# Redesigning a minibinder for a pyrophosphokinase

The target is 2-amino-4-hydroxy-6-hydroxymethyldihydropteridine pyrophosphokinase.

Target sequence: MEEQVKHRVFIALGSNLGDKHKNILDAVNYLIEEGVDIRKISSIIETAPYGLTEQPSFLNCVIEGYTELSPRKLLLLLLDIEKRLGRVRTIKWGPRTIDLDIIFYDDLVIDEPDLKVPHPDMKNRIFVLKPLVEIEPDFVHPIFKKSVKQLLEDLEGKSK

Starting binder: DKEEEEKEIINLLLIVLEQMRAYFSGIIFNESLDARYEKIKDTKPSPEDIKEIEEFYEEFKEEAKDIKSETAKAFLKLFELLLKRYRRFKKKQ

Here is the predicted structure of the unmutated complex.
Amino acid sequence: MEEQVKHRVFIALGSNLGDKHKNILDAVNYLIEEGVDIRKISSIIETAPYGLTEQPSFLNCVIEGYTELSPRKLLLLLLDIEKRLGRVRTIKWGPRTIDLDIIFYDDLVIDEPDLKVPHPDMKNRIFVLKPLVEIEPDFVHPIFKKSVKQLLEDLEGKSK
Amino acid sequence: DKEEEEKEIINLLLIVLEQMRAYFSGIIFNESLDARYEKIKDTKPSPEDIKEIEEFYEEFKEEAKDIKSETAKAFLKLFELLLKRYRRFKKKQ
């Protein structure tokens, strides 16, 4: 059979070094070229670093797409894309230009030492939850049994 | 459903178009691009939007020639990939 099962995935993208917009767009373009069938892209939002800081701000977005890749193979693809974009700087103290994280893979729960899905900290990350709610507010988290909209409301309620 | 897939592709093109316009606001001043955007920004995704979307893309590509922006190139590449996806979708209908 030539058709393969496609899995619904959500991937968070972040950049805080270099041409941050270009880094995010290059990552999205690589995902498409490597066969991730992207269906939704959030707005790119800017988030400030915490406290007094000399660090640059972050740009963040989330994509929703479909892939034939297993969770492990998808992780390897994301790591490879990070290397492609981070290899502009070869010195060992260089910061990373792009972060790619698997947020959801279907409704699976995976808890392996180097592969955790859903992302274990996502409920605390407004820079993940806001763009996620923009594109799919009603998606239900397989562990918490709450929509991502509800997770965002919970996080914002803590802040008051 | 083929009707829903068409709407999704068109909506993705509109999102990229809005991101591109917002990023270059204040860098590229072009009343024609603004006018094209205004025609489509408040509509629900429909096949009728594709002509305006393609015309926006072509005019933006001409404007981008002069600004030597790697970010503009990345936007154009993303837009081209999505347009190719739309054209393949229409061929298979």
């Amino acid at each position: 059979m030539e058709e393969q099962v496609k899995h619904r995935v959500f991937i968070a993208l972040g950049s805080n070094l270099g041409d941050k917009h270009k880094n995010i767009l290059d990552a999205v373009n690589y995902l498409i070229e490597e066969g991730v069938d992207i269906r939704k892209i959030s707005s790119i939002i800017e988030t400030a670093p915490y406290g007094l800081t000399e660090q640059p701000s972050f740009l963040n977005c989330v994509i929703e797409g479909y892939t034939e890749l297993s969770p492990r193979k998808l992780l390897l693809l994301l790591l490879d894309i990070e290397k492609r974009l981070g290899r502009v700087r070869t010195i060992k103290w260089g910061p990373r230009t792009i972060d790619l994280d698997i947020i959801f893979y279907d409704d699976l729960v995976i808890d392996e030492p180097d592969l955790k899905v859903p992302h274990p900290d996502m409920k605390n990350r407004i820079f993940v939850l806001k763009p996620l709610v923009e594109i799919e507010p009603d998606f239900v988290h397989p562990i918490f049994k709450k929509s991502v909209k509800q997770l965002l409301e919970d996080l914002e309620g803590k802040s008051k | 459903d083929k009707e829903e897939e068409e709407k999704e592709i068109i909506n993705l093109l509109l999102i990229v178009l809005e991101q591109m316009r917002a990023y270059f606001s204040g860098i590229i001043f072009n009343e024609s691009l603004d006018a094209r955007y205004e025609k489509i920004k408040d509509t629900k995704p429909s096949p009728e939007d594709i002509k305006e979307i393609e015309e926006f893309y072509e005019e933006f590509k001409e404007e981008a020639k002069d600004i030597k922006s790697e970010t503009a190139k990345a936007f154009l590449k993303l837009f081209e990939l999505l347009l190719k996806r739309y054209r393949r979708f229409k061929k298979k209908q």

All structures and outcomes here are computed, with each effect coming from a comparison of predicted interfaces rather than a measurement.

## 1. Q19H/K77R

True or false: Q19H/K77R would favor binding relative to the starting design. False; predicted binding weakens.

In the binder's first helix, Gln19 only grazes the target, whereas histidine hydrogen-bonds to the backbone of target Ser42 and rests against Ser43 and Ile44. In the fourth helix, arginine keeps Lys77's contact with target Asn29 and its salt bridge to Glu33. These contacts don't explain the setback, and the starting design stays.

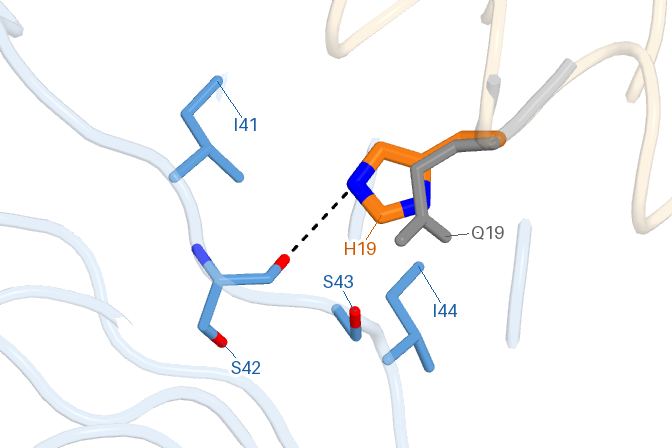
Q19H beside target Ile41 to Ile44, with the old side chain gray, the new one orange and target residues blue. In every panel, a dashed line is a polar contact in that particular model; the text follows the consensus of the predictions, so the two can differ.

## 2. E8D/A74L

Would E8D/A74L leave the binder binding any differently? Yes, much more weakly by prediction, with no reliable pose.

Binder Glu8 forms a salt bridge with target Arg39, and aspartate offers the same charge with less reach. Ala74, in the fourth helix, sits against target Leu25 and shares a backbone hydrogen bond with Asn29. Leucine may be too bulky for so close an approach, though either change could be responsible.

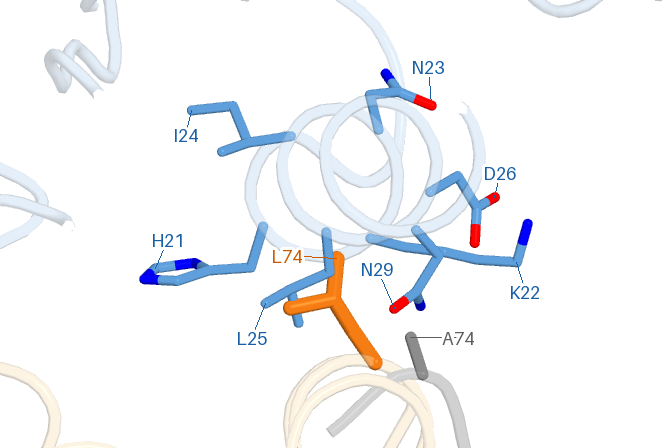
A74L overlaid on the earlier pose, near target Lys22, Leu25 and Asn29.

## 3. A74M/L78K

What happens to binding if we go with A74M/L78K? It is predicted to get far weaker, and the binder finds no convincing placement.

Methionine again enlarges the binder's small Ala74. One helical turn along, Leu78 lies against target Val28, so lysine would bring a charge to a greasy surface. Crowding and a buried charge are both plausible costs.

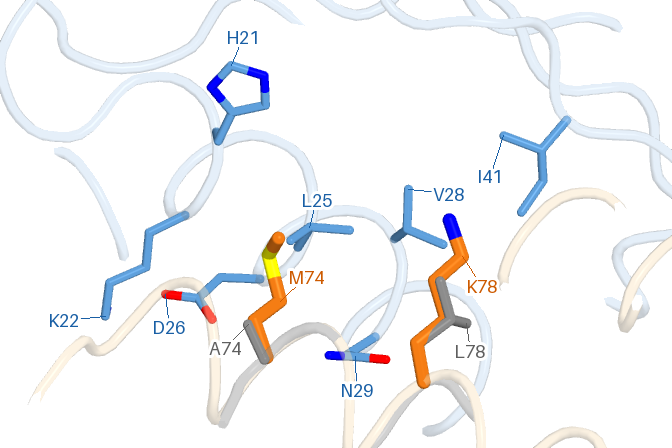
L78K and A74M overlaid on the earlier pose, near target Leu25, Val28 and Asn29.

## 4. Q19M/E70Y/K77I

True or false: Q19M/E70Y/K77I would favor binding. False; the model strongly disfavors it and yields no dependable pose.

The binder's Gln19 has little contact to lose, but Glu70 leans on target Lys22, and Lys77 pairs with target Glu33. Tyrosine and isoleucine remove both binder charges, which may spoil the match to this charged target helix.

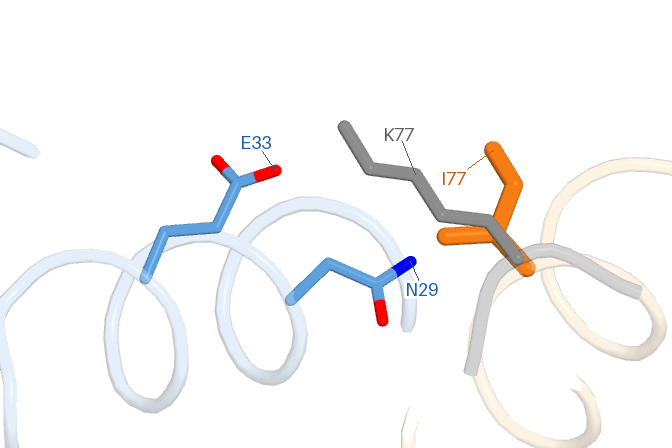
K77I overlaid on the earlier pose, with target Asn29 and Glu33.

## 5. E8D/A74L/L78V

Would E8D/A74L/L78V make any difference? Yes, predicted binding is far weaker, and the pose is again uncertain.

This repeats variant 2 while shortening binder Leu78, the neighbor of target Val28. If leucine at 74 causes crowding, a smaller side chain one turn away does not appear to relieve it.

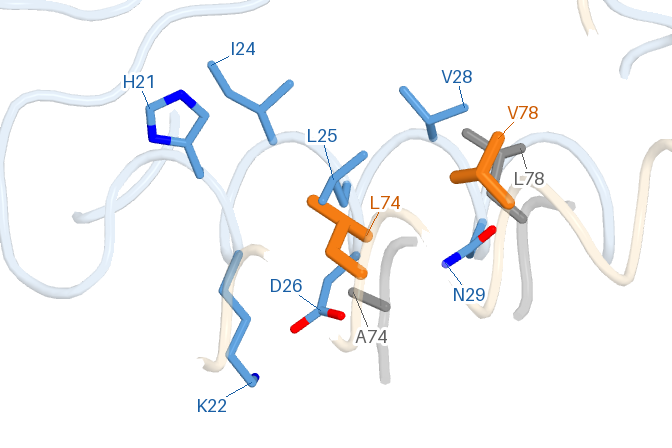
A74L and L78V overlaid on the earlier pose, near target Leu25, Val28 and Asn29.

## 6. F75Y/R85Q

What happens if we go with F75Y/R85Q? Predicted binding improves, making this the best design so far.

Both sit in the binder's fourth helix. Tyrosine keeps Phe75's contact with target Leu25, and also meets His21 and hydrogen-bonds to it. Arg85 has a salt bridge to target Asp37 but lies near the like-charged Arg39. Glutamine hydrogen-bonds to Asp37 and keeps the bond to the Ile38 backbone, presumably without the repulsion.

Elsewhere, binder Glu5 and Ile9 engage target Arg39 and Leu82 reaches Ile32, while Leu78 loses touch with Val28. Either change could drive the gain, and both carry forward.

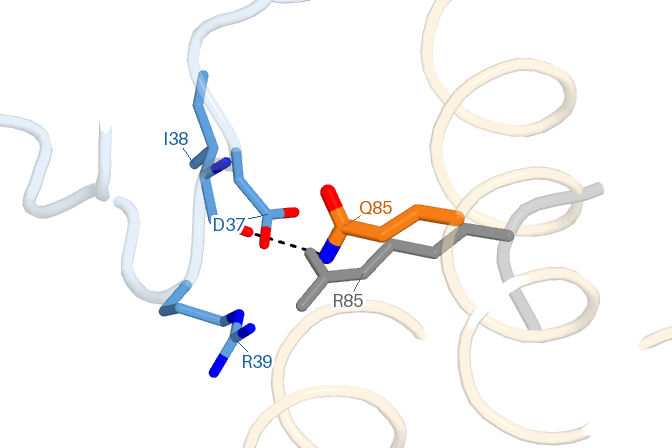
R85Q with target Asp37, Ile38 and Arg39.

## 7. I9L/L14I/F56Y

True or false: I9L/L14I/F56Y would favor binding. True, by prediction, and all three changes join the best design so far.

In the binder's first helix, Ile9 rests on target Arg39, while leucine only skims Ile38 and Arg39. Position 14, and position 56 in the third helix, make no lasting target contact before or after. The unchanged Gln19 gains a hydrogen bond to the backbone of target Ser42, so the benefit may come indirectly from how the helices settle.

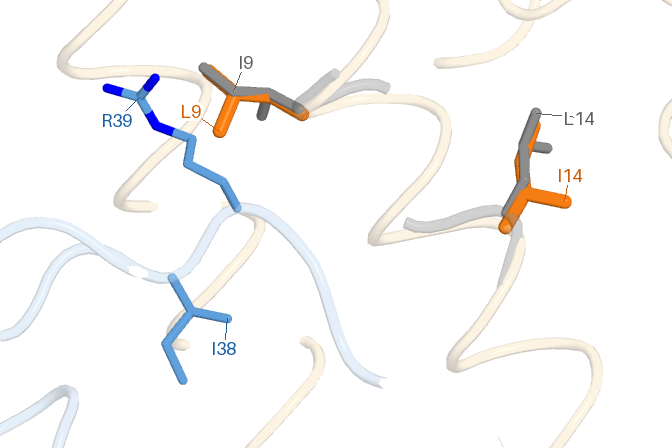
I9L and L14I, shown with target Ile38 and Arg39.

## 8. E5L/Q19S/T71Q

Would E5L/Q19S/T71Q bind any differently from the best design so far? Yes, far more weakly in the model, and in a different pose.

Binder Glu5 loses its salt bridge to target Arg39, and Gln19 its bond to Ser42. Thr71, in the fourth helix, hydrogen-bonds to target Asp19, but its replacement bonds to Glu33, at the far end of the target helix. Losing several polar anchors together may be what lets the binder move.

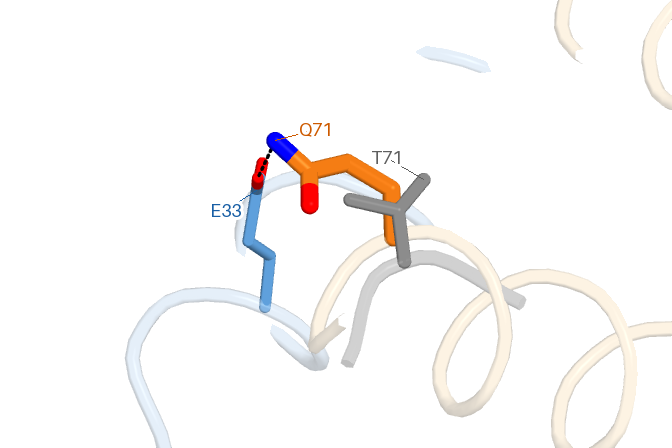
T71Q with target Glu33, the old binder overlaid on the new pose.

## 9. Q19N/I67S

What happens with Q19N/I67S? Binding is predicted to weaken.

Asparagine is one carbon shorter than the binder's Gln19 and apparently cannot reach the backbone of target Ser42, so that hydrogen bond disappears. Position 67, in the third helix, stays clear of the target, though losing its isoleucine could affect the binder's own packing.

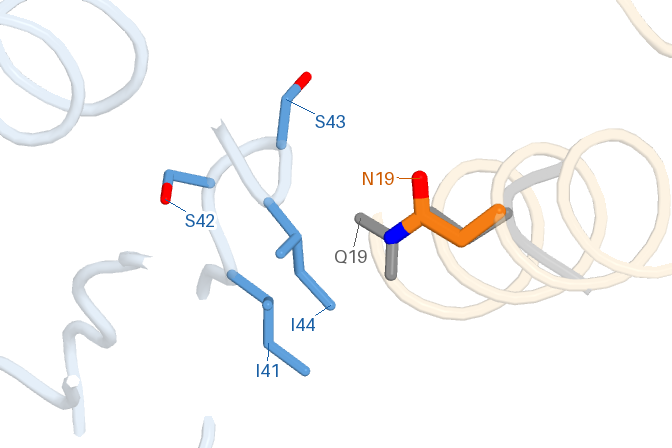
Q19N beside target Ile41, Ser42, Ser43 and Ile44.

## 10. N30P/P47E/T71V

True or false: N30P/P47E/T71V would favor binding. False; predicted binding is roughly unchanged, and the variant is not kept.

Binder positions 30, in a loop, and 47, in the third helix, make no sustained target contact. Valine has threonine's shape without its hydroxyl, so position 71 trades the hydrogen bond to target Asp19 for packing against His21 and Lys22. The exchange seems about even.

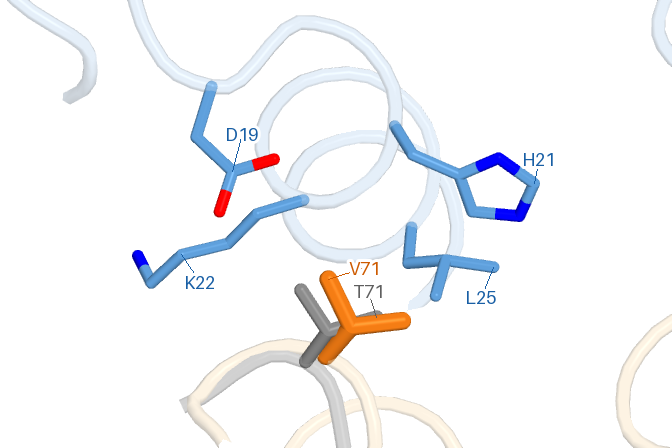
T71V with target Asp19, His21, Lys22 and Leu25.

## 11. E5L/L9P

Would E5L/L9P alter binding? Yes, it is expected to be weaker.

Leucine cannot replace the salt bridge from binder Glu5 to target Arg39, and proline, which tends to disrupt helices, leaves position 9 out of contact. Binder Leu12 also loses Arg39, and Gln19 its bond to Ser42. Leu82 and Gln85 gain packing against target Ile38, but this apparently doesn't offset a looser first helix.

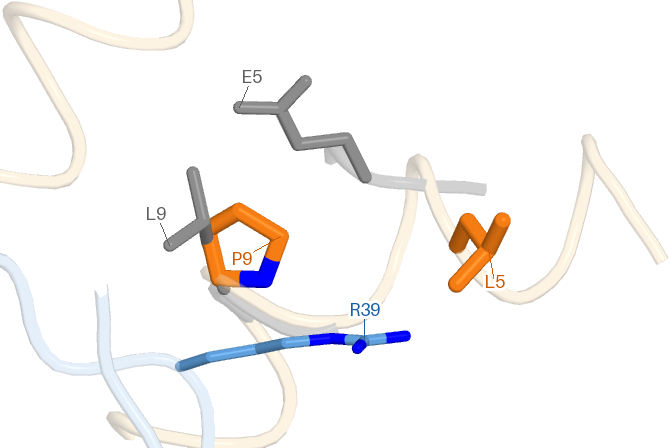
E5L and L9P with target Arg39, the old binder overlaid on the new pose.

## 12. E8K/L78F/L82D

What happens if we choose E8K/L78F/L82D? Predicted binding drops sharply, and no trustworthy pose emerges.

Binder Glu8 now only brushes target Arg39 and Lys40, but lysine would put like charge near both. Phenylalanine adds bulk at Leu78, beside target Asn29, and aspartate puts a charge where Leu82 meets target Ile32. Any of the three could hurt.

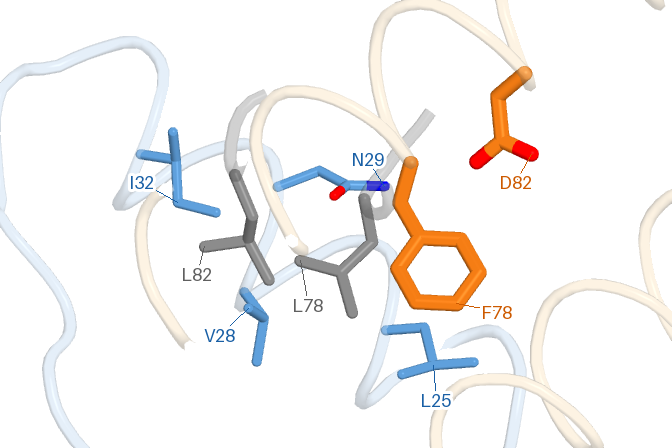
L78F and L82D with target Leu25, Val28, Asn29 and Ile32.

## 13. L78A/L81I

True or false: L78A/L81I would favor binding. False; the modelled interaction is much weaker.

Isoleucine preserves binder Leu81's contacts with target Asn29, Ile32 and Glu33. Alanine at 78, however, only grazes Leu25 and Asn29. Positions 74 and 78 both lose their backbone hydrogen bonds with target Asn29, and Tyr75 lets go of His21. This suggests that Leu78 helps seat the whole helix, although L81I may contribute.

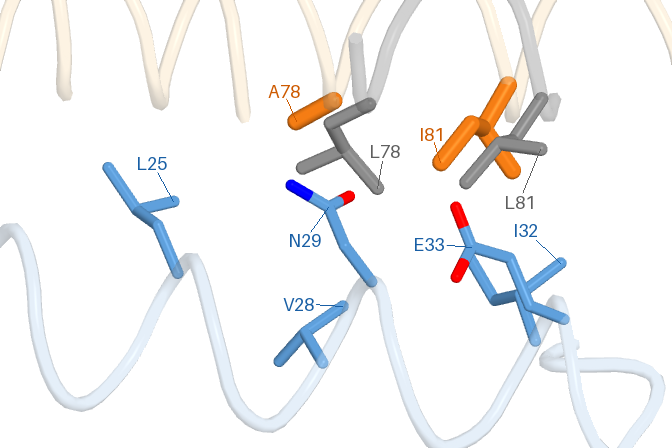
L81I and L78A with target Leu25, Val28, Asn29, Ile32 and Glu33.

## 14. E8K/E70Q/L82H

Would E8K/E70Q/L82H bind any differently? Yes, far more weakly by prediction, without a credible pose.

The binder again reverses a charge near target Arg39 and Lys40, and it loses the acid beside target Lys22. Histidine also makes Leu82's spot against target Ile32 more polar. Both the charge match and the hydrophobic fit may suffer.

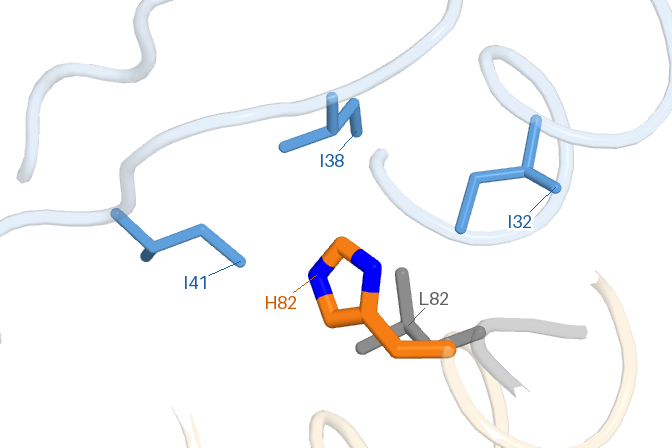
L82H with target Ile32, Ile38 and Ile41.

## 15. L12E/R88E

What does L12E/R88E do to binding? It gets much weaker in the prediction.

Leu12, in the binder's first helix, lies along the target strand from Ile38 to Ile41. Glutamate keeps most of that contact and hydrogen-bonds to the Ile41 backbone, but loses Ile38 and probably pays for partly burying its charge. In the fourth helix, reversing Arg88's charge removes a salt bridge to target Asp37.

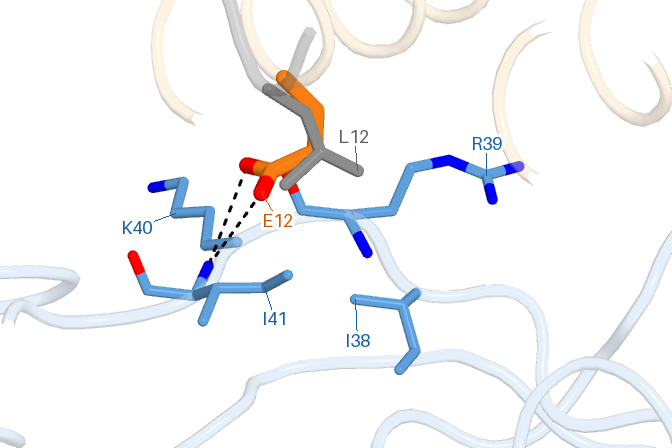
L12E with target Ile38, Arg39, Lys40 and Ile41.

## 16. L12W/L78Y

True or false: L12W/L78Y would favor binding. False; predicted binding is far weaker, with no clear pose.

Large aromatic rings replace two binder leucines, one against the target's Ile38 to Ile41 strand and one beside Asn29. At least one of these sites probably lacks the room.

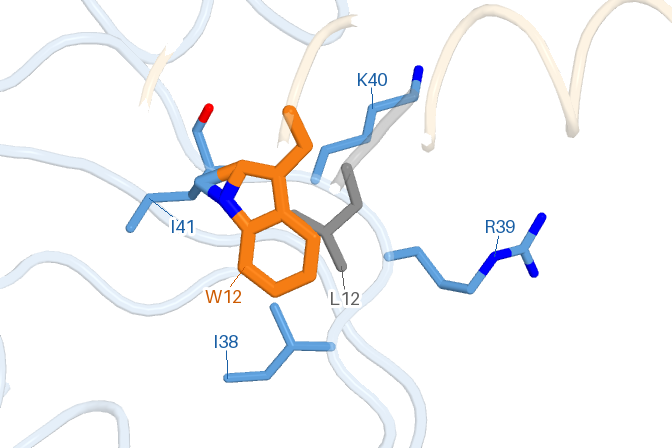
L12W with target Ile38, Arg39, Lys40 and Ile41.

## 17. E8N/Q19L

Would E8N/Q19L change how well the binder binds? Yes, it is predicted to bind much more weakly.

Leucine has no side-chain amide to replace binder Gln19's hydrogen bond to target Ser42, and it falls out of contact. Asparagine at 8 only skims target Arg39 and removes a nearby negative charge, while binder Glu5 stops packing against that arginine. Both changes may loosen the first helix.

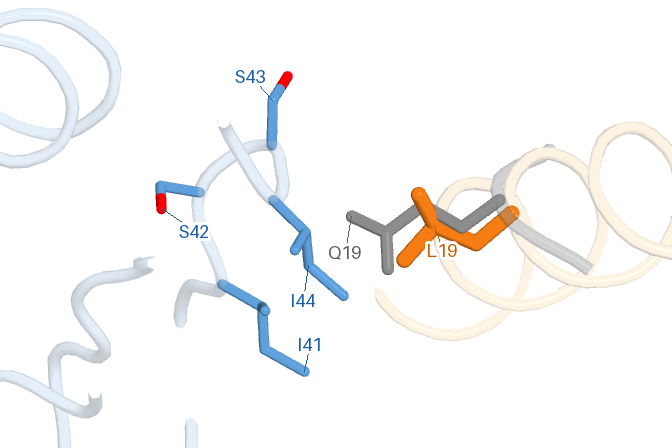
Q19L beside target Ile41, Ser42, Ser43 and Ile44.

## What this target wants from a binder

The best design overall is variant 7, which carries I9L/L14I/F56Y/F75Y/R85Q. It has a confidently modelled interface and is predicted to bind far better than the starting design.

Final binder: DKEEEEKELINLLIIVLEQMRAYFSGIIFNESLDARYEKIKDTKPSPEDIKEIEEYYEEFKEEAKDIKSETAKAYLKLFELLLKQYRRFKKKQ

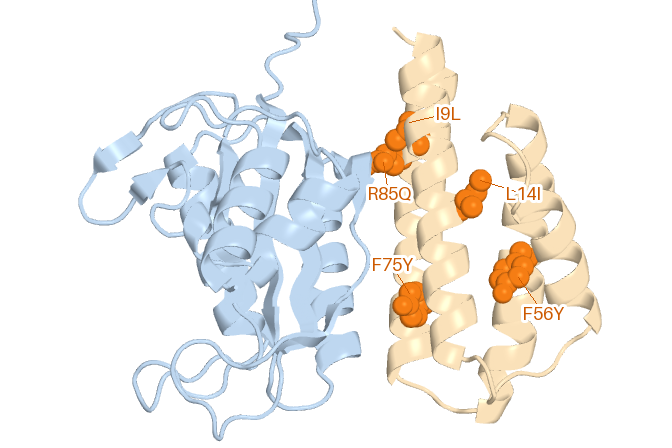
The final complex, with the target pale blue, the binder pale orange and the changed side chains as orange spheres.

Since changes always come in groups, preferences at single positions are inferences. Along the target helix from His21 to Glu33, the predictions favor a small residue at binder position 74, a hydrogen-bonding aromatic at 75, and leucine-sized hydrophobic side chains at 78, 81 and 82. Around these, binder Glu70 meets target Lys22, Lys77 pairs with Glu33, and Tyr23 rests on His21. Position 71 appears to accept threonine or valine.

Along the target strand, they favor leucine at binder position 12, an acid at 5 for Arg39, and glutamine at 19 to reach the Ser42 backbone. Near target Asp37, the favored arrangement is a neutral amide at 85, which lies close to Arg39, and a positive charge at 88.

The predictions argue against added bulk at binder positions 12, 74 and 78, shrinking Leu78, and charged or polar residues in place of the interface leucines. Proline in the first helix and the loss of Glu8 also appear only in variants predicted to bind more weakly.